Biochemist: Lysines, arginines and glutamates crowd this mostly helical site on TnpV, a transposon-encoded protein from Thomasclavelia cocleata. How does a nanobody bind a surface that is so comfortable in water?

The target: MINKDNTNNKIQFEKIGDIYYPVFNDMQPSLGFYAKKRKEYLKKYYPHQYVQLLKDKQYKKRLFILNCYCEQLYQKRKEKILKRYTTISKTQLKNISTEIQMNTLNEYVYQTKEVIFDGKDFKISE

The starting nanobody: QVQLVESGGGLVQAGGSLRLSCAASGIKFRYLTMAWYRQDPGKQRALVARIGNLGFTYYDDSVKGRFTISRDNAKNTVHLQMNSLKPEDTAVYYCNAEDLARDEDYWGQGTQVTVSS

Folding the sequences together gives this model.
């Protein structure tokens, strides 16, 4: 286990909504696939919004939480859909997985407004 | 309220065709996974065909090449074209909508398909 401070690298968990997440710290090297896609999307299409968000000390943590949620949601949706098939080809599996991933990206990542986790669901800010 | 209304069922001779339709209301259709299930007496509903919101399809092996699922997002409808029907295709067919964002399923009332020899 990794402690949060620089002298102890134990991983601690916190509850956000009904889900336990690893505690975020500034020394984490990667925020994950969905966080990367969110940053790329804002940087390319909404650079002024992106610059303002970089000034927010909590932005990196919010990206990490968003990524963790999206990864869990992707796996949950994939498992739920796959239970409905008697047989599935490799091509069909790739297509369905791509569809679930794109839906997750469109719902939570490719959004013009900031998406906020309220403990249960992500909401578009305002 | 969410409603799924099936139509197009009925009695048909073996080798014939039917086109089932399902009209959805009260929900954002373009984000749903739509499907047709069948139910035999005393059994659980079984997936026949599925179409996702991006248009990717799945068919049970027993209906491949004979059935075609399609969707019309402008009209909020899903269809099942059933060709080369066999007596074993006789069942109650249900329209299903899955809303993955809300983790909810919606079901129609079912439509009887009967294929006589």

Structural biologist: It has to repay the cost of displacing that water, and the starting design has no reliable modelled placement. Every structure and binding effect here is computed, not measured. Mutations are all in the binder, and numbering runs sequentially along each chain, without an antibody scheme.

Biochemist: Will L100→I + A101→S, in CDR3, let the binder engage more strongly?

Structural biologist: No, about as strongly, by prediction. The binder still finds no dependable pose, so there are no contacts to interpret. The start remains the working design.

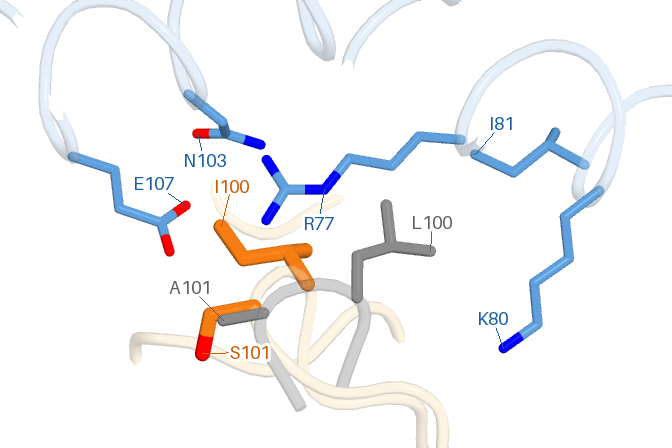
L100→I + A101→S near target R77, I81 and E107, with old side chains gray, new ones orange and target residues blue. Throughout, dashed lines are the polar contacts of just the one model drawn; a bond that most other predictions lack is treated as absent in the text.

Biochemist: If E98→Y + A101→S were the only difference, would binding stay the same?

Structural biologist: No, it is predicted to increase, and a pose emerges. Binder Y98 lies against target I81 and R84, while S101 hydrogen-bonds to target R77 and E107. An aromatic ring plausibly suits the isoleucine and the arginine's hydrocarbon stem, though the mutations share the credit. This becomes the working design.

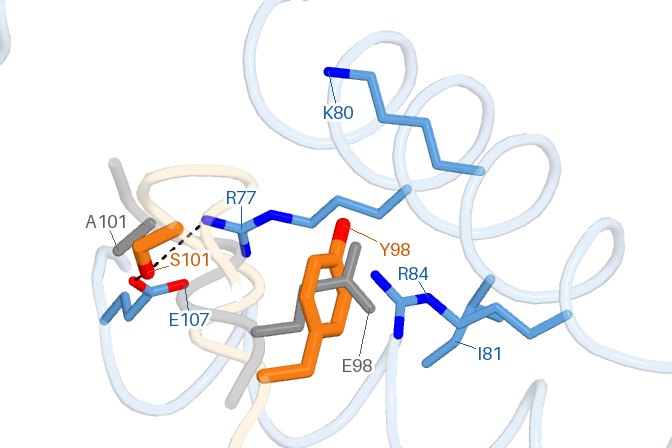
E98→Y + A101→S with target R77, I81, R84 and E107.

Biochemist: Suppose L100→K goes in. What happens to binding?

Structural biologist: Predicted binding stays put. The leucine rests on target R77 and I100. The lysine keeps R77, trades I100 for target N103 and forms a salt bridge with target E107, while binder Y98 loses I81. The new charge pair may just offset the lost hydrophobic contact. Leucine stays.

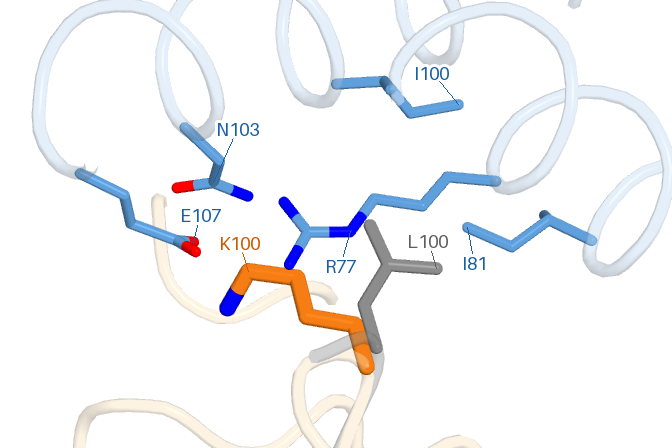
L100→K with target R77, I100, N103 and E107.

Biochemist: What would you expect from N53→T + D103→Y, in CDR2 and CDR3?

Structural biologist: Probably stronger binding. Binder T53 keeps the asparagine's hydrogen bond to target N103, packs against that residue and adds a backbone hydrogen bond to target E99. Binder Y103 gives up the aspartate's salt bridge with target K80 but spreads across K76, R77 and K80.

Elsewhere, binder Y31 reaches target N103 and L54 reaches target T98, while L47 and Y58 leave target Y85 and R50 loses its salt bridge to E99. The added packing may outweigh those losses, but I can't separate the mutations. Both are carried forward.

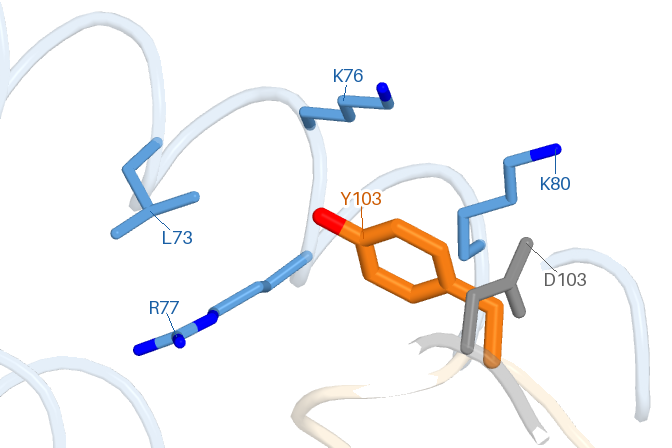
D103→Y with target K76, R77 and K80.

Biochemist: How is binding affected by Y98→D?

Structural biologist: Very negatively, in the prediction. The ring's contacts with target I81 and R84 go, along with any credible pose. An acid might seem a natural partner for arginine, but neither aspartate nor the original glutamate yields a pose. I infer that this spot needs a broad packing surface, and tyrosine stays.

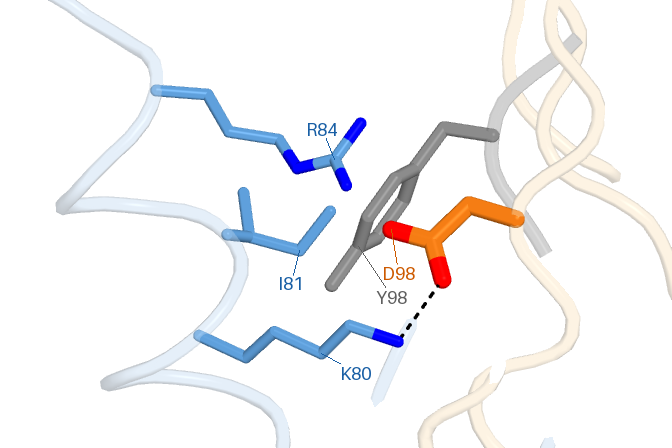
Y98→D with target K80, I81 and R84.

Biochemist: Does T53→K compromise binding?

Structural biologist: Yes, severely, according to the model, which can no longer place the binder. Threonine sits against target E99 and N103, and asparagine also fits here. Lysine may simply be too long, despite the nearby acid. The working design keeps threonine.

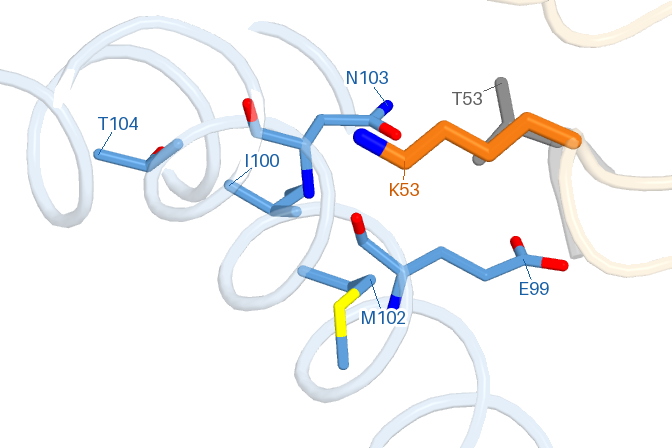
T53→K laid onto the earlier design's pose, with target E99, M102 and N103.

Biochemist: Will L100→I alone let the binder engage more strongly?

Structural biologist: Yes, more strongly, as computed, and it joins the working design. The contacts don't explain why. Leucine here touches target I81 and N103, isoleucine touches only N103, and binder Y31 loses N103 too. The same swap showed no benefit alongside A101→S in the unplaced starting design, so context seems to matter.

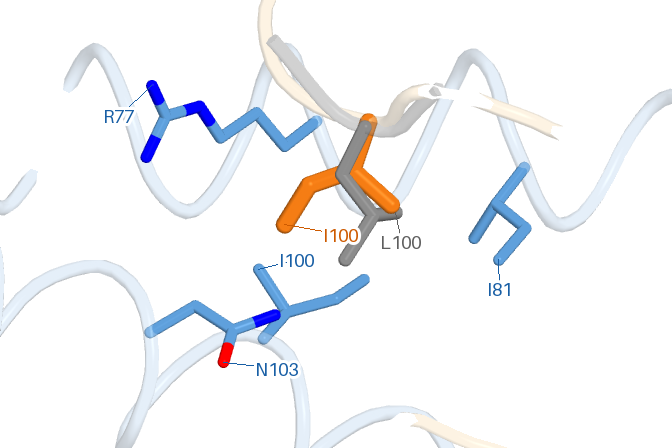
L100→I with target R77, I81, I100 and N103.

Biochemist: If F56→Y in CDR2 were the only difference, would binding hold steady?

Structural biologist: No, it is predicted to decrease. Both rings lie on target N95 and E99, with a backbone hydrogen bond to E99. Tyrosine adds target T98, but binder T53 stops packing against target N103. Perhaps the hydroxyl nudges the loop without earning a hydrogen bond of its own. Phenylalanine stays.

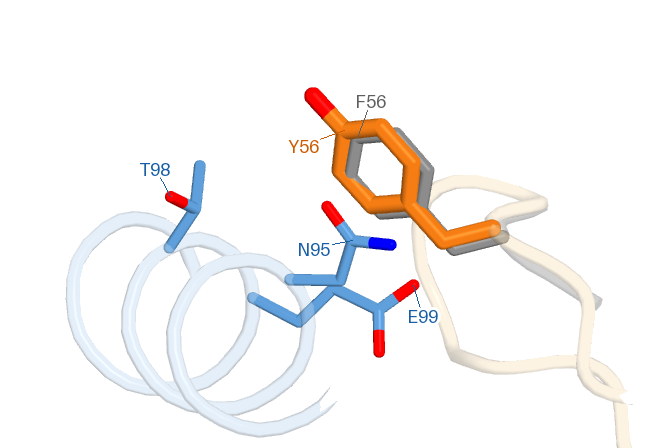
F56→Y with target N95, T98 and E99.

Biochemist: Now take T33→V + Y58→M + Y103→D + E104→I, spread over all three CDRs. What happens?

Structural biologist: Predicted binding increases. Binder M58 keeps the tyrosine's contact with target Q92 and adds Y85, perhaps helped by its flexibility. The restored D103 exchanges packing on target K76 and R77 for the K80 salt bridge. Binder position 33 goes from grazing target I81 to grazing Y85, and 104 has no lasting contact either way.

Binder R50 also regains its salt bridge with target E99, and binder I100 picks up R77 and I81. Against that, T53 lets go of target N103, and L54 loses a backbone hydrogen bond to E99. No mutation can be credited alone, and all four enter the working design.

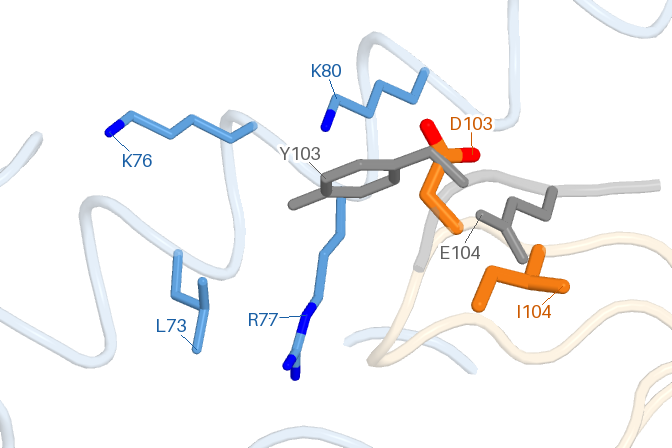
Y103→D + E104→I with target K76, R77 and K80.

Biochemist: What would you expect L32→V in CDR1 to do, if anything?

Structural biologist: Probably nothing to binding. Neither side chain keeps in contact with the target, which fits the unchanged prediction. Leucine is retained.

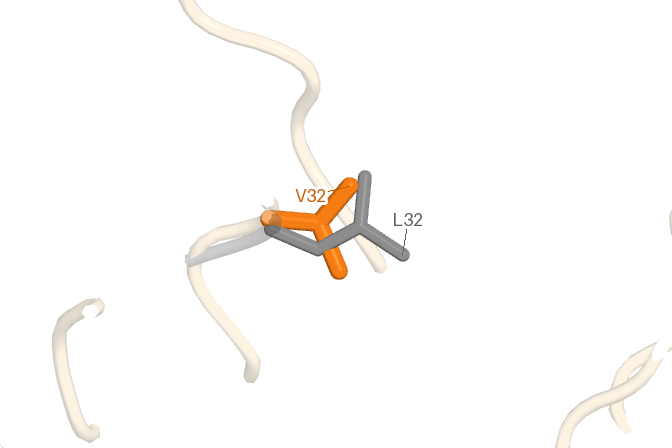
L32→V, with no target residue close enough to be drawn.

Biochemist: How is binding affected by I100→D?

Structural biologist: Negatively, the model says. Isoleucine nestles against target R77, I81 and N103, whereas aspartate only brushes R77, I100 and N103. Binder T53 and L54 recover their lost contacts, apparently without making up the difference. Since lysine was tolerated earlier, the trouble is probably a short, acidic side chain with little hydrocarbon to offer, rather than charge as such. Isoleucine stays.

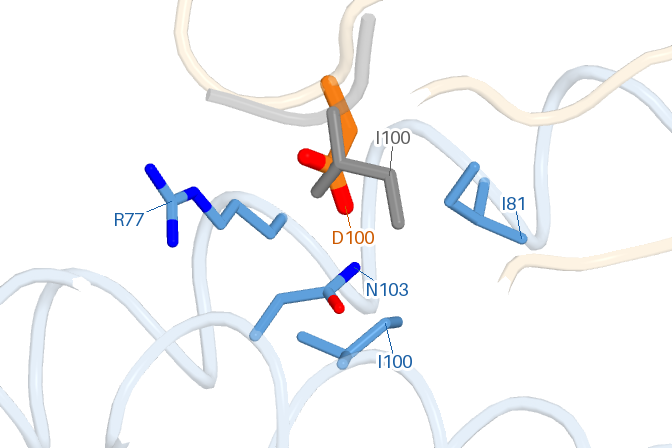
I100→D with target R77, I81, I100 and N103.

Biochemist: Does L54→D + G55→L + F56→H + Y98→Q compromise binding?

Structural biologist: Yes, the predicted loss is large, and no convincing pose survives. In the working design, binder L54 covers target T98, E99 and M102, G55 skims E99, F56 rests on N95 and E99, and Y98 holds I81 and R84. Three packing residues turn more polar, an acid arrives beside E99, and glycine gives way to bulk. Any of these could be responsible, and none is kept.

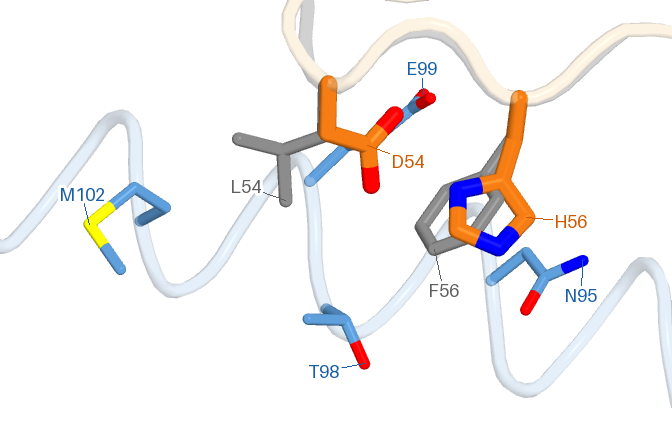
L54→D + F56→H laid onto the earlier design's pose, with target N95, T98, E99 and M102.

Biochemist: Will K28→A in CDR1 let the binder engage more strongly?

Structural biologist: No, the computed strength is about the same. Neither residue makes a persistent target contact, so this charge seems to contribute little. The working design is unchanged.

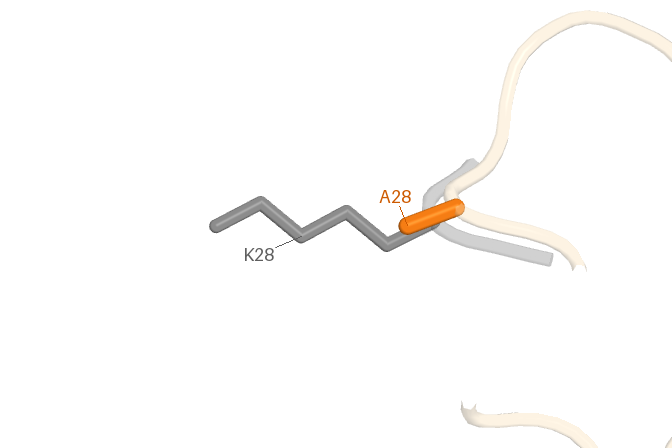
K28→A, with no target residue near enough to show.

Biochemist: If S101→W + D103→W were the only difference, would binding remain the same?

Structural biologist: No, it is predicted to fall sharply, with no trustworthy pose. Binder S101 had hydrogen bonds to target N103 and E107, and binder D103 had the K80 salt bridge. Position 103 has accepted tyrosine, so I suspect crowding at 101, but the pair can't establish that. Both are dropped.

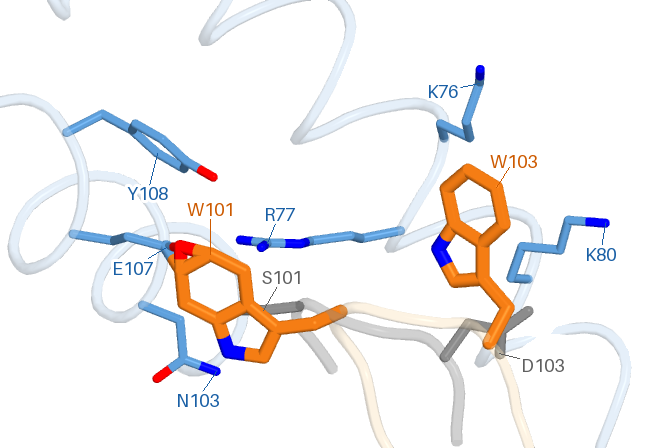
S101→W + D103→W with target R77, K80, N103 and E107.

Biochemist: Suppose M58→F + I100→L + S101→P + D103→G go in. What happens to binding?

Structural biologist: Predicted binding decreases greatly, although a pose remains. Binder F58 keeps target Q92 but loses Y85. L100 keeps I81, swapping target R77 and N103 for E99 and I100. Proline replaces the serine's hydrogen bonds to target N103 and E107 with a backbone bond to R77, and glycine scarcely reaches K80, forfeiting that salt bridge. Binder R50 also loses its salt bridge to E99, though L54 regains its backbone bond there. The lost polar pairings are a plausible cause, without implicating any one mutation, and the variant is set aside.

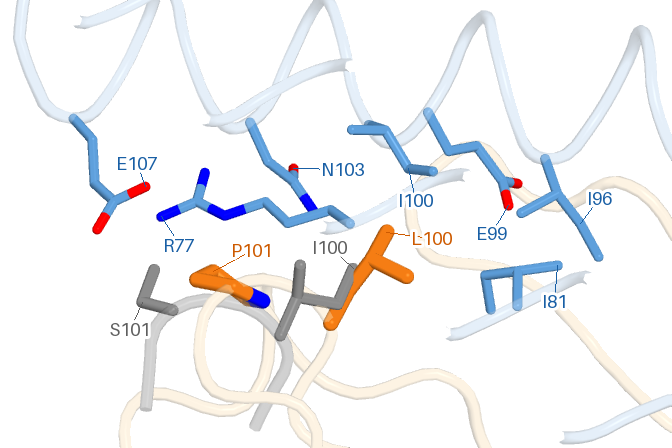
I100→L + S101→P with target R77, I81, E99, N103 and E107.

Biochemist: Which design comes out best overall?

Structural biologist: The one carrying T33→V + N53→T + Y58→M + E98→Y + L100→I + A101→S + E104→I. It is predicted to bind far better than the start, with moderate confidence in the interface.

Its sequence: QVQLVESGGGLVQAGGSLRLSCAASGIKFRYLVMAWYRQDPGKQRALVARIGTLGFTMYDDSVKGRFTISRDNAKNTVHLQMNSLKPEDTAVYYCNAYDISRDIDYWGQGTQVTVSS

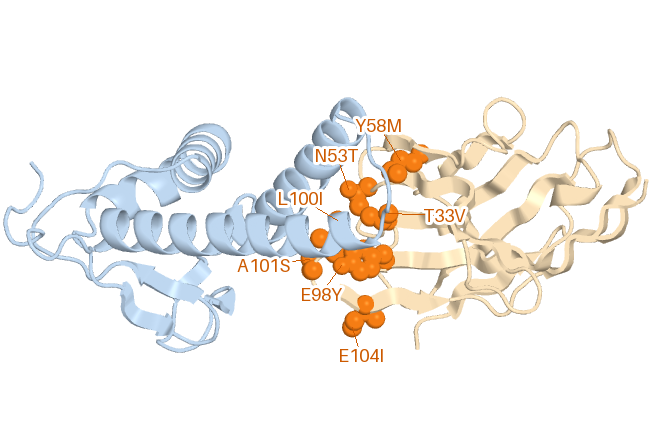
The whole final complex, with the target pale blue, the binder pale orange and side chains that differ from the start as orange spheres.

Biochemist: So what does this target want from a binder?

Structural biologist: The predictions favor hydrophobic packing supported by well-placed polar pairs. In CDR3, that means an aromatic at 98 against target I81 and R84, isoleucine at 100 against R77, I81 and N103, and a small hydrogen-bonding residue at 101 for N103 and E107. Binder D103 and D105 pair with target K80 and R84, though 103 also accepts tyrosine.

In CDR2, they favor a compact residue at 53, leucine at 54 over target T98, E99 and M102, phenylalanine at 56 over N95 and E99, and methionine at 58 on Y85 and Q92. Binder R50 pairs with target E99, lies on Y85 and I96 and hydrogen-bonds to Y85, which framework L47 also touches. Some of these preferences rest only on contacts or combined mutations.

They argue against acids at binder 98 or 100, lysine at 53, tyrosine at 56, and replacing S101 and D103 together with tryptophans. A nearby opposite charge on the target is not reason enough to give up a side chain that fits.